# Exploring mutations in a minibinder for an antibiotic biosynthesis monooxygenase

The target is a bacterial antibiotic biosynthesis monooxygenase: MNVYHIWCELKEGARDSEFADAVHAYLGGLKAEGAITGYRLTRRKLGLGHPSLPEWHITIDFEDMAQMDRAFAQVSTRADPVEGLHHAVNSRVGHVFFALYRDFPDPGRVYGEERF

The starting design is a 73-residue minibinder: PTKEERFQALAEELQRLIAEVEGEPELAEAVQFMRMMIRFAEAGDIDIGIQILEQSVEQHKAVIERYRRLKGQ

Predicted structure:
């Protein structure tokens, strides 16, 4: 599994429930049509977390890089309804950090072999 | 520089990184991901797009540096 991580803070004035609704509408739609394998929206609990990590955390699961490429291509077309759903999320976000993770060990990993 | 100029400069820098390593089989997924990040940044809010590209440039420079060390280059 490939996992795209998004850590973000909301813009001043953005409401937590409206942001969550926008994320579930957007990513839930992508999951329903098979564009992504899964997603999860989480928020810092009790204020517990490293201070450099933003309050909101989204994970998006992709079976492979080809699925990820197709999912990002849908957004780049700027066609509705995807454009409107993506904009509803993006317009509420201020600072973001991105990371790509994978399940480890990954398939075909050879013991002692160093690679990316 | 305007936000548009900043965005374009970052996209061009990421394209230069792609060109540096696109012939390296071990970095094929990194090349694919850099191309995806440019497209993803183009699709969104300009401020988010700039953040995407800034982070992608920084991250992939580090990847290429590590790759060169592992190859003894």
């Amino acid at each position: 599994m490939n996992v795209y991580h998004i850590w973000c803070e909301l813009k001043e004035g953005a409401r937590d429930s409206e942001f969550a609704d926008a994320v579930h509408a957007y990513l839930g739609g992508l999951k329903a049509e098979g564009a992504i394998t899964g997603y999860r929206l989480t928020r810092r609990k009790l204020g517990l977390g490293h201070p450099s990590l933003p309050e909101w955390h989204i994970t998006i699961d992709f079976e492979d890089m080809a699925q990820m490429d197709r999912a990002f291509a849908q957004v780049s077309t700027r066609a509705d309804p995807v454009e409107g759903l993506h904009h509803a999320v993006n317009s509420r976000v201020g600072h973001v950090f991105f990371a790509l993770y994978r399940d480890f060990p990954d398939p075909g990993r050879v013991y002692g072999e160093e690679r990316f | 520089p305007t936000k548009e100029e900043r965005f374009q400069a970052l996209a061009e820098e990421l394209q230069r990184l792609i060109a540096e390593v696109e012939g390296e089989p071990e970095l094929a997924e990194a090349v694919q991901f850099m191309r995806m990040m440019i497209r993803f940044a183009e699709a969104g809010d300009i401020d988010i797009g700039i953040q995407i590209l800034e982070q992608s440039v920084e991250q992939h420079k580090a990847v290429i540096e590590r790759y060169r060390r592992l190859k003894g280059q």

The binder's second helix lies against a helical stretch of the target that includes Met65, Met68, Asp69 and Phe72. Its third helix follows a target strand from Gly94 to Phe98, hydrogen bonding to the backbone, and reaches a target loop carrying Glu114 and Phe116.

The structures here are computed, and every effect on binding is a prediction drawn from them, not a measurement. Each step makes one mutation in the working design, the best so far, and is judged against it.

## Step 1: M36I

The binder's Met36, in helix 2, rests against the target's Met68, Asp69 and Phe72. What happens when it becomes a branched isoleucine?

Predicted binding is about the same, so methionine stays. Ile36 meets the same residues, and the binder's Gln32 gains contact with the target's Met65. Either hydrophobic shape seems to suit this patch.

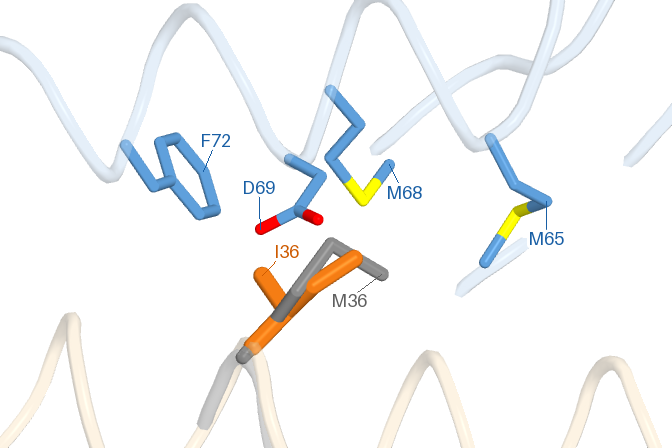
M36I, with the old side chain in gray, the new one in orange, and the target's Met65, Met68, Asp69 and Phe72 in blue. These views use one predicted model apiece and draw its polar contacts as dashes; the discussion ignores those that don't recur across predictions.

## Step 2: L70V

Near the end of helix 3, the binder's Leu70 touches the target's Glu114 and Phe116. How does a smaller valine compare?

The mutation is predicted to make little difference to binding and is set aside. Val70 loses Glu114 but still reaches Phe116, which suggests that the glutamate contact contributes little.

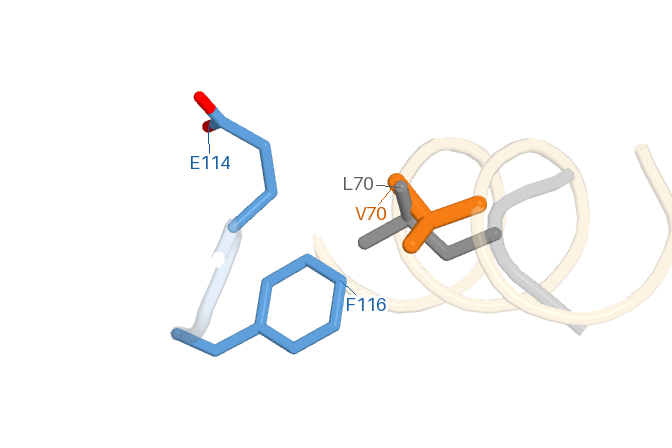
L70V beside the target's Glu114 and Phe116.

## Step 3: Y67E

The binder's Tyr67, also in helix 3, leans on the target's Phe116. What comes of trading its ring for a negatively charged glutamate?

Predicted binding hardly moves, and tyrosine remains. Glu67 only grazes Phe116, while the binder's Phe40 picks up the target's Val75. The tyrosine contact appears dispensable.

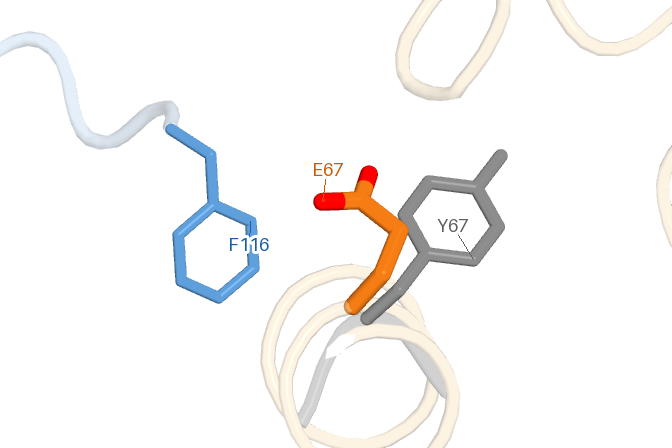
Y67E with the target's Phe116.

## Step 4: L70W

The binder's Leu70 still lies against the target's Glu114 and Phe116. What does a bulky tryptophan do here?

It is predicted to strengthen binding, and L70W enters the working design. Like valine, Trp70 keeps Phe116 and gives up Glu114. The difference may be its broad aromatic ring, which offers the phenylalanine more surface than either aliphatic side chain.

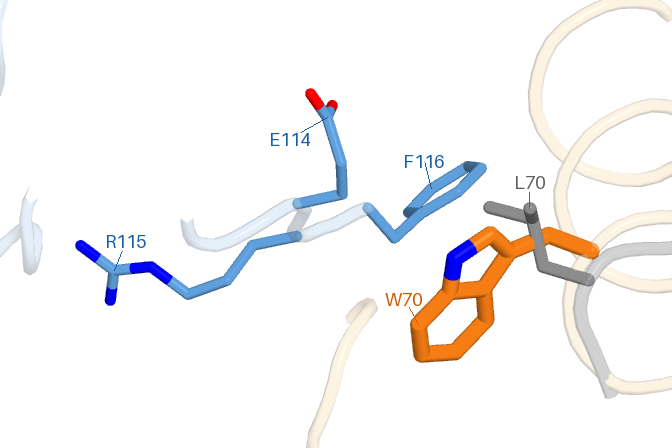
L70W alongside the target's Glu114, Arg115 and Phe116.

## Step 5: G44S

In the loop between helices 2 and 3, the binder's Gly44 just brushes the target's Arg78 and His86. Does giving it a small polar side chain matter?

The serine variant is expected to be a stronger binder and is carried forward. Ser44 makes only faint contact with those residues and the target's Asn90. Next door, the binder's Asp45 trades its salt bridge to the target's Lys11 for a hydrogen bond to His87 and contact with Asn90, so the benefit may come from how the whole loop settles.

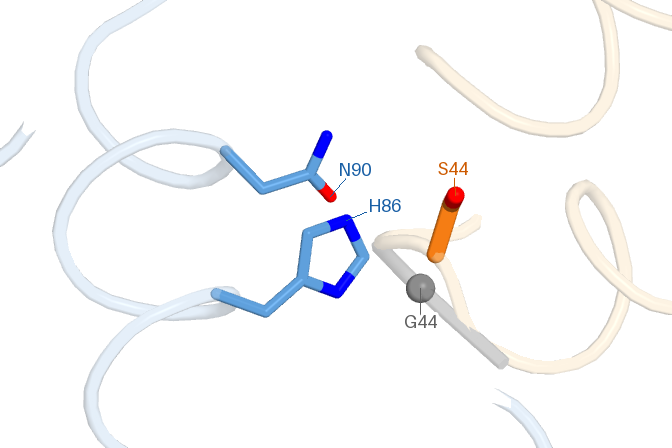
G44S near the target's His86 and Asn90.

## Step 6: Q32I

The binder's Gln32, in helix 2, sits against the target's Met65. How does hydrophobic isoleucine fare beside that methionine?

Predicted binding is weaker, so glutamine stays. Ile32 scarcely reaches Met65, and the binder's Asp45 loses its hydrogen bond to the target's His87. The shorter, branched side chain probably lacks the reach to profit from its hydrophobic neighbor.

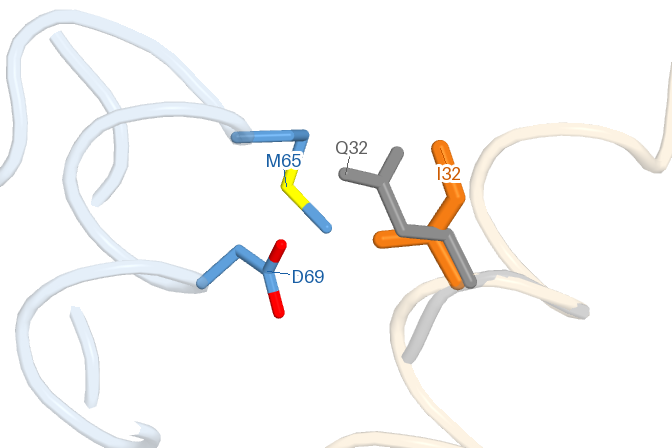
Q32I with the target's Met65 and Asp69.

## Step 7: F40G

The binder's Phe40, in helix 2, presses against the target's Phe72 and His86. What follows from removing its side chain entirely?

The mutation is predicted to boost binding and joins the working design. Gly40 has only a glancing contact with Phe72. However, the binder's Arg39 now meets the target's Ser76, and its Ser44 hydrogen bonds to the target's Asn90, while its Asp45 loses the His87 bond and its packing against Asn90.

Glycine usually costs a helix stability, so this is a surprise. Perhaps the large ring keeps neighboring residues from seating well.

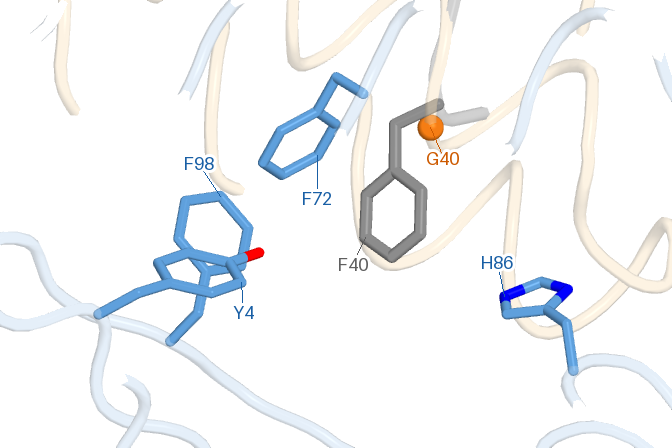
F40G among the target's Tyr4, Phe72, His86 and Phe98.

## Step 8: Q59M

The binder's Gln59, in helix 3, touches the target's Phe98 and hydrogen bonds to its backbone. What if methionine, similar in size but nonpolar, takes over?

Predicted binding is stronger, and Q59M is kept. Met59 stays against Phe98 without the hydrogen bond, and the binder's Gln55 also loses its bond to that residue. The binder's Asp45 regains the salt bridge to the target's Lys11, and its Ile48 and Gln51 gain contact with the target's Gly94 and His95. Its Ala43 and Val63 part from the target's Val75 and Phe116.

A nonpolar partner may suit the Phe98 ring better, though the wider shifts could also contribute.

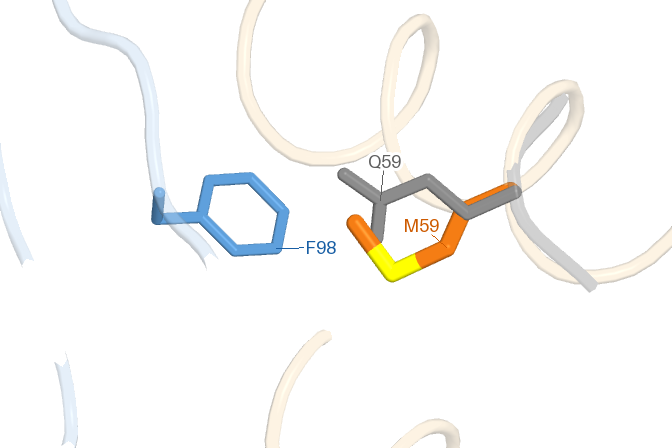
Q59M next to the target's Phe98.

## Step 9: Y67V

The binder's Tyr67 now shares the target's Phe116 with Trp70 of the same helix. How does a compact valine do in place of the tyrosine?

Predicted binding is essentially unchanged, and the mutation is not adopted. Val67 still touches Phe116, though the binder's Glu26 and Leu27 no longer do. The binder's Trp70 gains a hydrogen bond to the backbone of the target's Glu114, and its Gln32 meets the target's Met65. As with Y67E, a ring seems optional here.

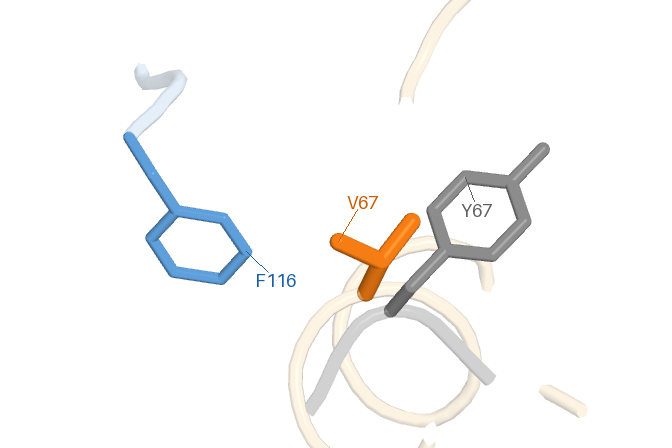
Y67V beside the target's Phe116.

## Step 10: D45P

The binder's loop residue Asp45 forms a salt bridge with the target's Lys11, and its backbone hydrogen bonds to the target's Asn90. What is the effect of a rigid proline?

It is predicted to weaken binding, so aspartate stays. Pro45 rests against Asn90 but makes neither polar interaction. The binder's Ala43 gains contact with the target's Val75 and a hydrogen bond to His86, apparently too little to compensate. Proline has no charge or backbone NH and restricts the loop's shape, any of which could explain the result.

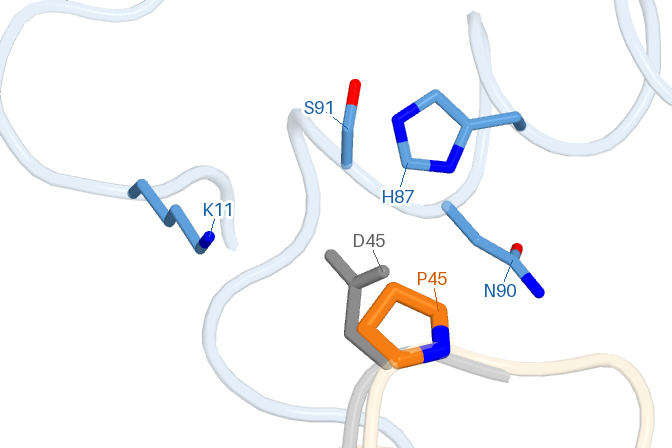
D45P with the target's Lys11, His87, Asn90 and Ser91.

## Step 11: D45Q

What if the binder's Asp45, with those same links to the target's Lys11 and Asn90, becomes a neutral glutamine?

Predicted binding holds about level, leaving the working design as it is. Gln45 hydrogen bonds to Lys11, keeps its backbone bond to Asn90, and adds bonds to the target's backbone at Asn90 and Val93. Taken with proline, this suggests that hydrogen bonding or backbone freedom matters more here than charge.

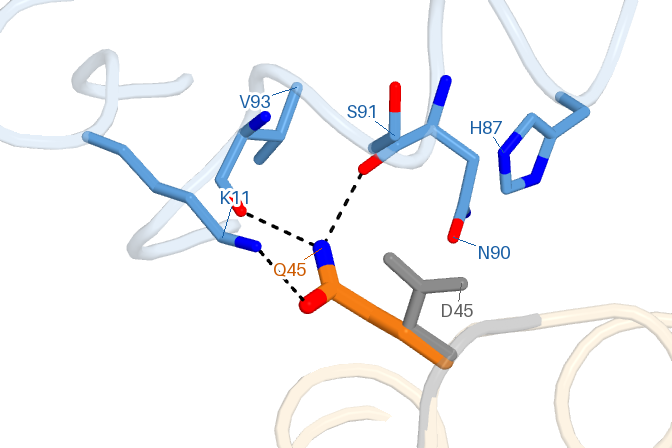
D45Q with the target's Lys11, His87, Asn90, Ser91 and Val93.

## Step 12: R66S

In the working design, Arg66 in the binder's helix 3 lies against the target's Phe116. Does shortening it to serine change anything?

Binding is predicted to be much the same, and arginine is retained. Ser66 also contacts Phe116, although the binder's Glu26 loses touch with that ring. Neither length nor positive charge appears essential at position 66.

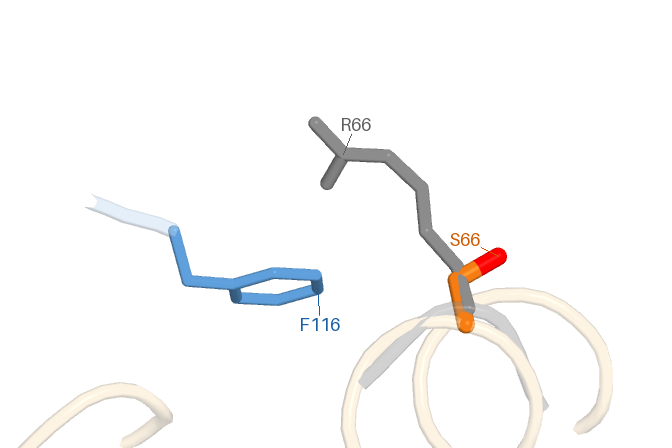
R66S near the target's Phe116.

## Step 13: M36K

The binder's Met36 touches the target's acidic Asp69 as well as Met68 and Phe72. How does a positively charged lysine fare?

Predicted binding is far weaker, and the mutation is dropped. Lys36 forms a salt bridge with Asp69 and keeps Phe72, but loses Met68. The binder's Arg39 and Glu42 also lose their links to the target's Ser76 and Arg78. Since isoleucine is tolerated, the likely problem is putting a charge in a largely hydrophobic patch, where a salt bridge may not repay the cost of shedding water.

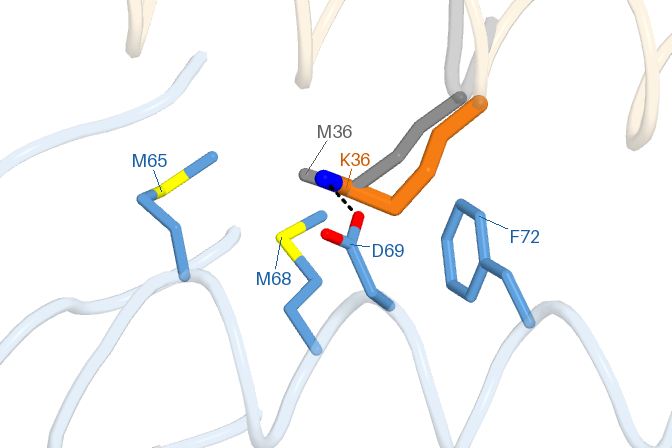
M36K among the target's Met65, Met68, Asp69 and Phe72.

## Step 14: M37W

The binder's Met37, in helix 2, nestles among the target's Tyr4, Phe72 and Phe98. What happens when tryptophan joins these aromatic rings?

This variant is expected to be a much weaker binder and is discarded. Trp37 touches Tyr4 and Phe98 and hydrogen bonds to Tyr4, but loses Phe72. The binder's Phe33 also leaves Phe98 and picks up the target's Met65. The large, rigid ring probably fits poorly and disturbs the surrounding packing.

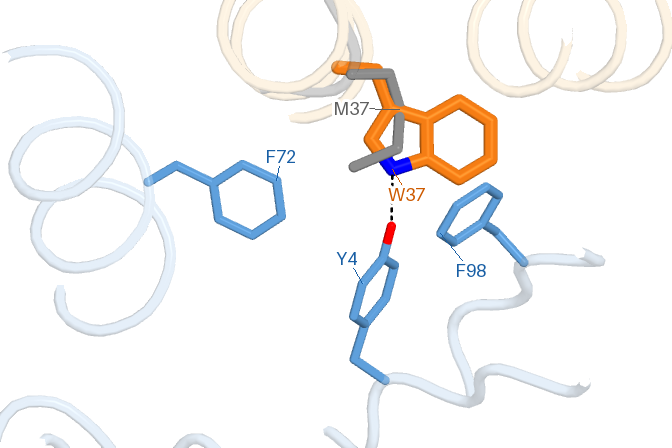
M37W with the target's Tyr4, Phe72 and Phe98.

## Step 15: E26I

Early in helix 2, the binder's Glu26 contacts the target's Phe116. How does isoleucine compare as a partner for that ring?

It is predicted to diminish binding, so glutamate stays. Ile26 still touches Phe116, and the binder even gains contacts elsewhere, including a hydrogen bond from its Gln55 to the backbone of the target's Phe98. The contacts do not explain this result.

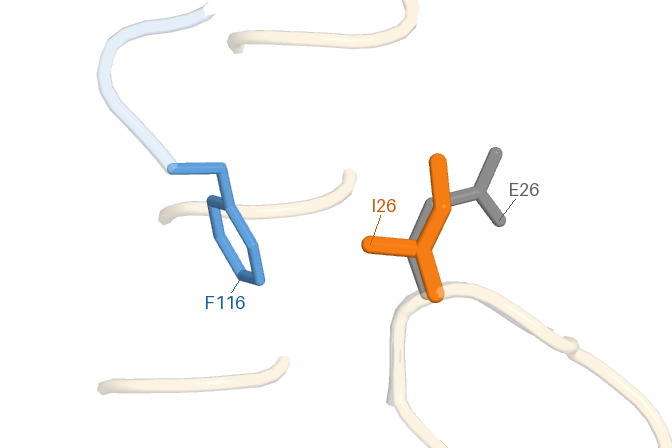
E26I beside the target's Phe116.

## Step 16: P1M

Pro1, at the binder's N-terminus, has no lasting contact with the target. Does methionine there make a difference?

Predicted binding stays roughly where it is, and so proline remains. Met1 finds no steady partner either, as one might expect away from the interface.

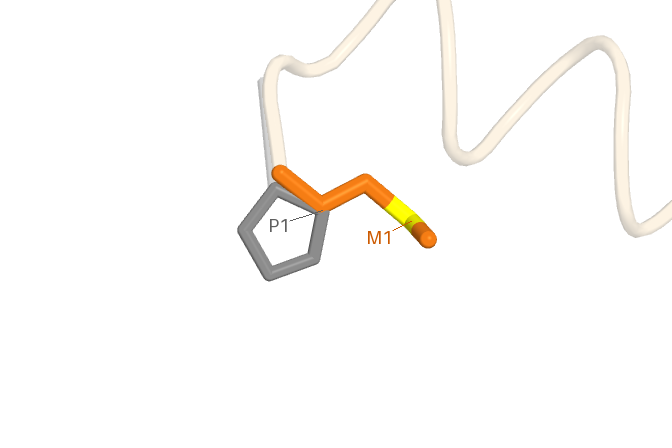
P1M, with no target residue close enough to be drawn.

## Step 17: M37L

The binder's Met37 contacts the target's Tyr4, Phe72 and Phe98. What about leucine, which is hydrophobic and of similar size?

The swap is predicted to weaken binding sharply and is rejected. Leu37 keeps only Phe98. Both leucine and tryptophan lose Phe72, which suggests that methionine's slender, flexible chain is what lets it reach across the whole aromatic pocket.

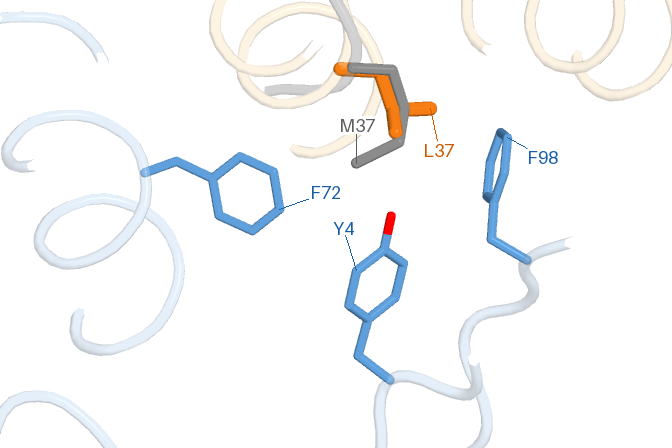
M37L among the target's Tyr4, Phe72 and Phe98.

## Step 18: Q51W

From helix 3, the binder's Gln51 hydrogen bonds to the target's backbone at Gly94 and Val96, and both touches and bonds to His95. What does tryptophan do along this strand?

Predicted binding is much weaker, so glutamine is retained. Trp51 lies against the target's His95, Val96 and Phe97 and keeps the Val96 bond, but those to Gly94 and His95 disappear. The binder's Ile48 also loses the target's Val93 and Gly94. Extra surface seemingly cannot replace an amide that both donates and accepts hydrogen bonds.

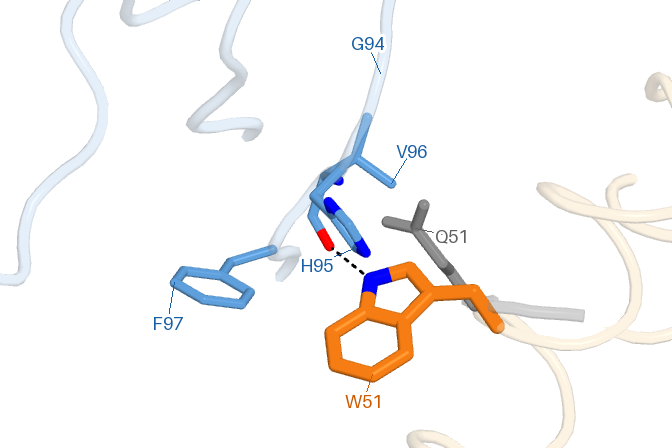
Q51W along the target's Gly94, His95, Val96 and Phe97.

## Step 19: I52W

The binder's Ile52, in helix 3, rests on the target's Phe98. What comes of offering that ring a tryptophan?

The variant is expected to be a weaker binder and is not kept. Trp52 still meets Phe98, but the binder's Ile48 trades the target's Gly94 for Asn90 and Val96. The binder's loop also loses Ser44's hydrogen bond to Asn90 and Asp45's salt bridge to the target's Lys11. The added bulk may push this region out of position.

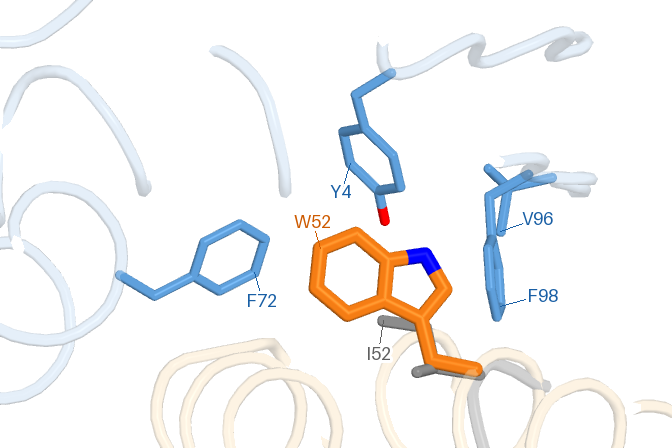
I52W with the target's Tyr4, Phe72, Val96 and Phe98.

## The final design

The best design combines F40G, G44S, Q59M and L70W, and its predicted binding is far stronger than that of the starting design. Its interface is modeled with confidence, though whether it really binds is unknown.

Its sequence is: PTKEERFQALAEELQRLIAEVEGEPELAEAVQFMRMMIRGAEASDIDIGIQILEQSVEMHKAVIERYRRWKGQ

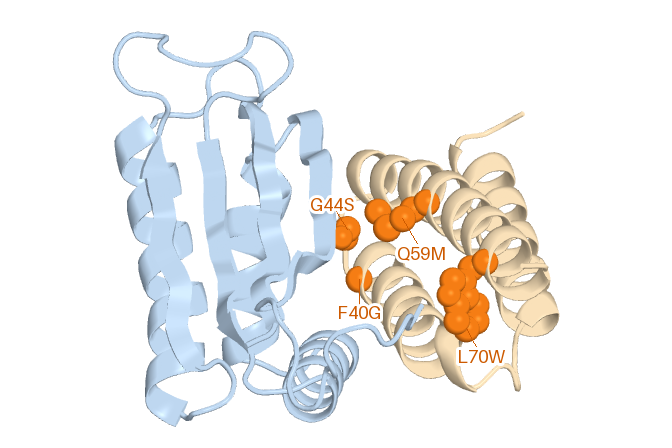
The whole final complex, with the target in pale blue, the binder in pale orange, and the side chains that differ from the start as orange spheres.

## What this target wants from a binder

The predictions favor a hydrophobic center on the binder's helix 2, where Phe33, Met36 and Met37 cover the target's Tyr4, Met68, Phe72 and Phe98. Binder position 37 strongly prefers methionine to leucine or tryptophan. Position 36 accepts methionine or isoleucine, but lysine is very costly despite its salt bridge. At position 40, glycine is favored over phenylalanine.

Along the target's strand, the models favor the binder's Gln51 for hydrogen bonding to the backbone, with its Ile52 and Met59 as moderately sized nonpolar partners for the target's Phe98. Tryptophan is disfavored at both 51 and 52. In the binder's loop, they favor serine at 44 and aspartate or glutamine over proline at 45, facing the target's Asn90 and Lys11.

Around the target's Phe116, predicted binding benefits from tryptophan at binder position 70, while 66 and 67 tolerate the smaller side chains tried. Isoleucine is disfavored in place of the binder's Glu26 or Gln32, even though each touches a hydrophobic target residue. Throughout, the predictions favor side chains that fit the local shape, and they often penalize added bulk or hydrophobicity.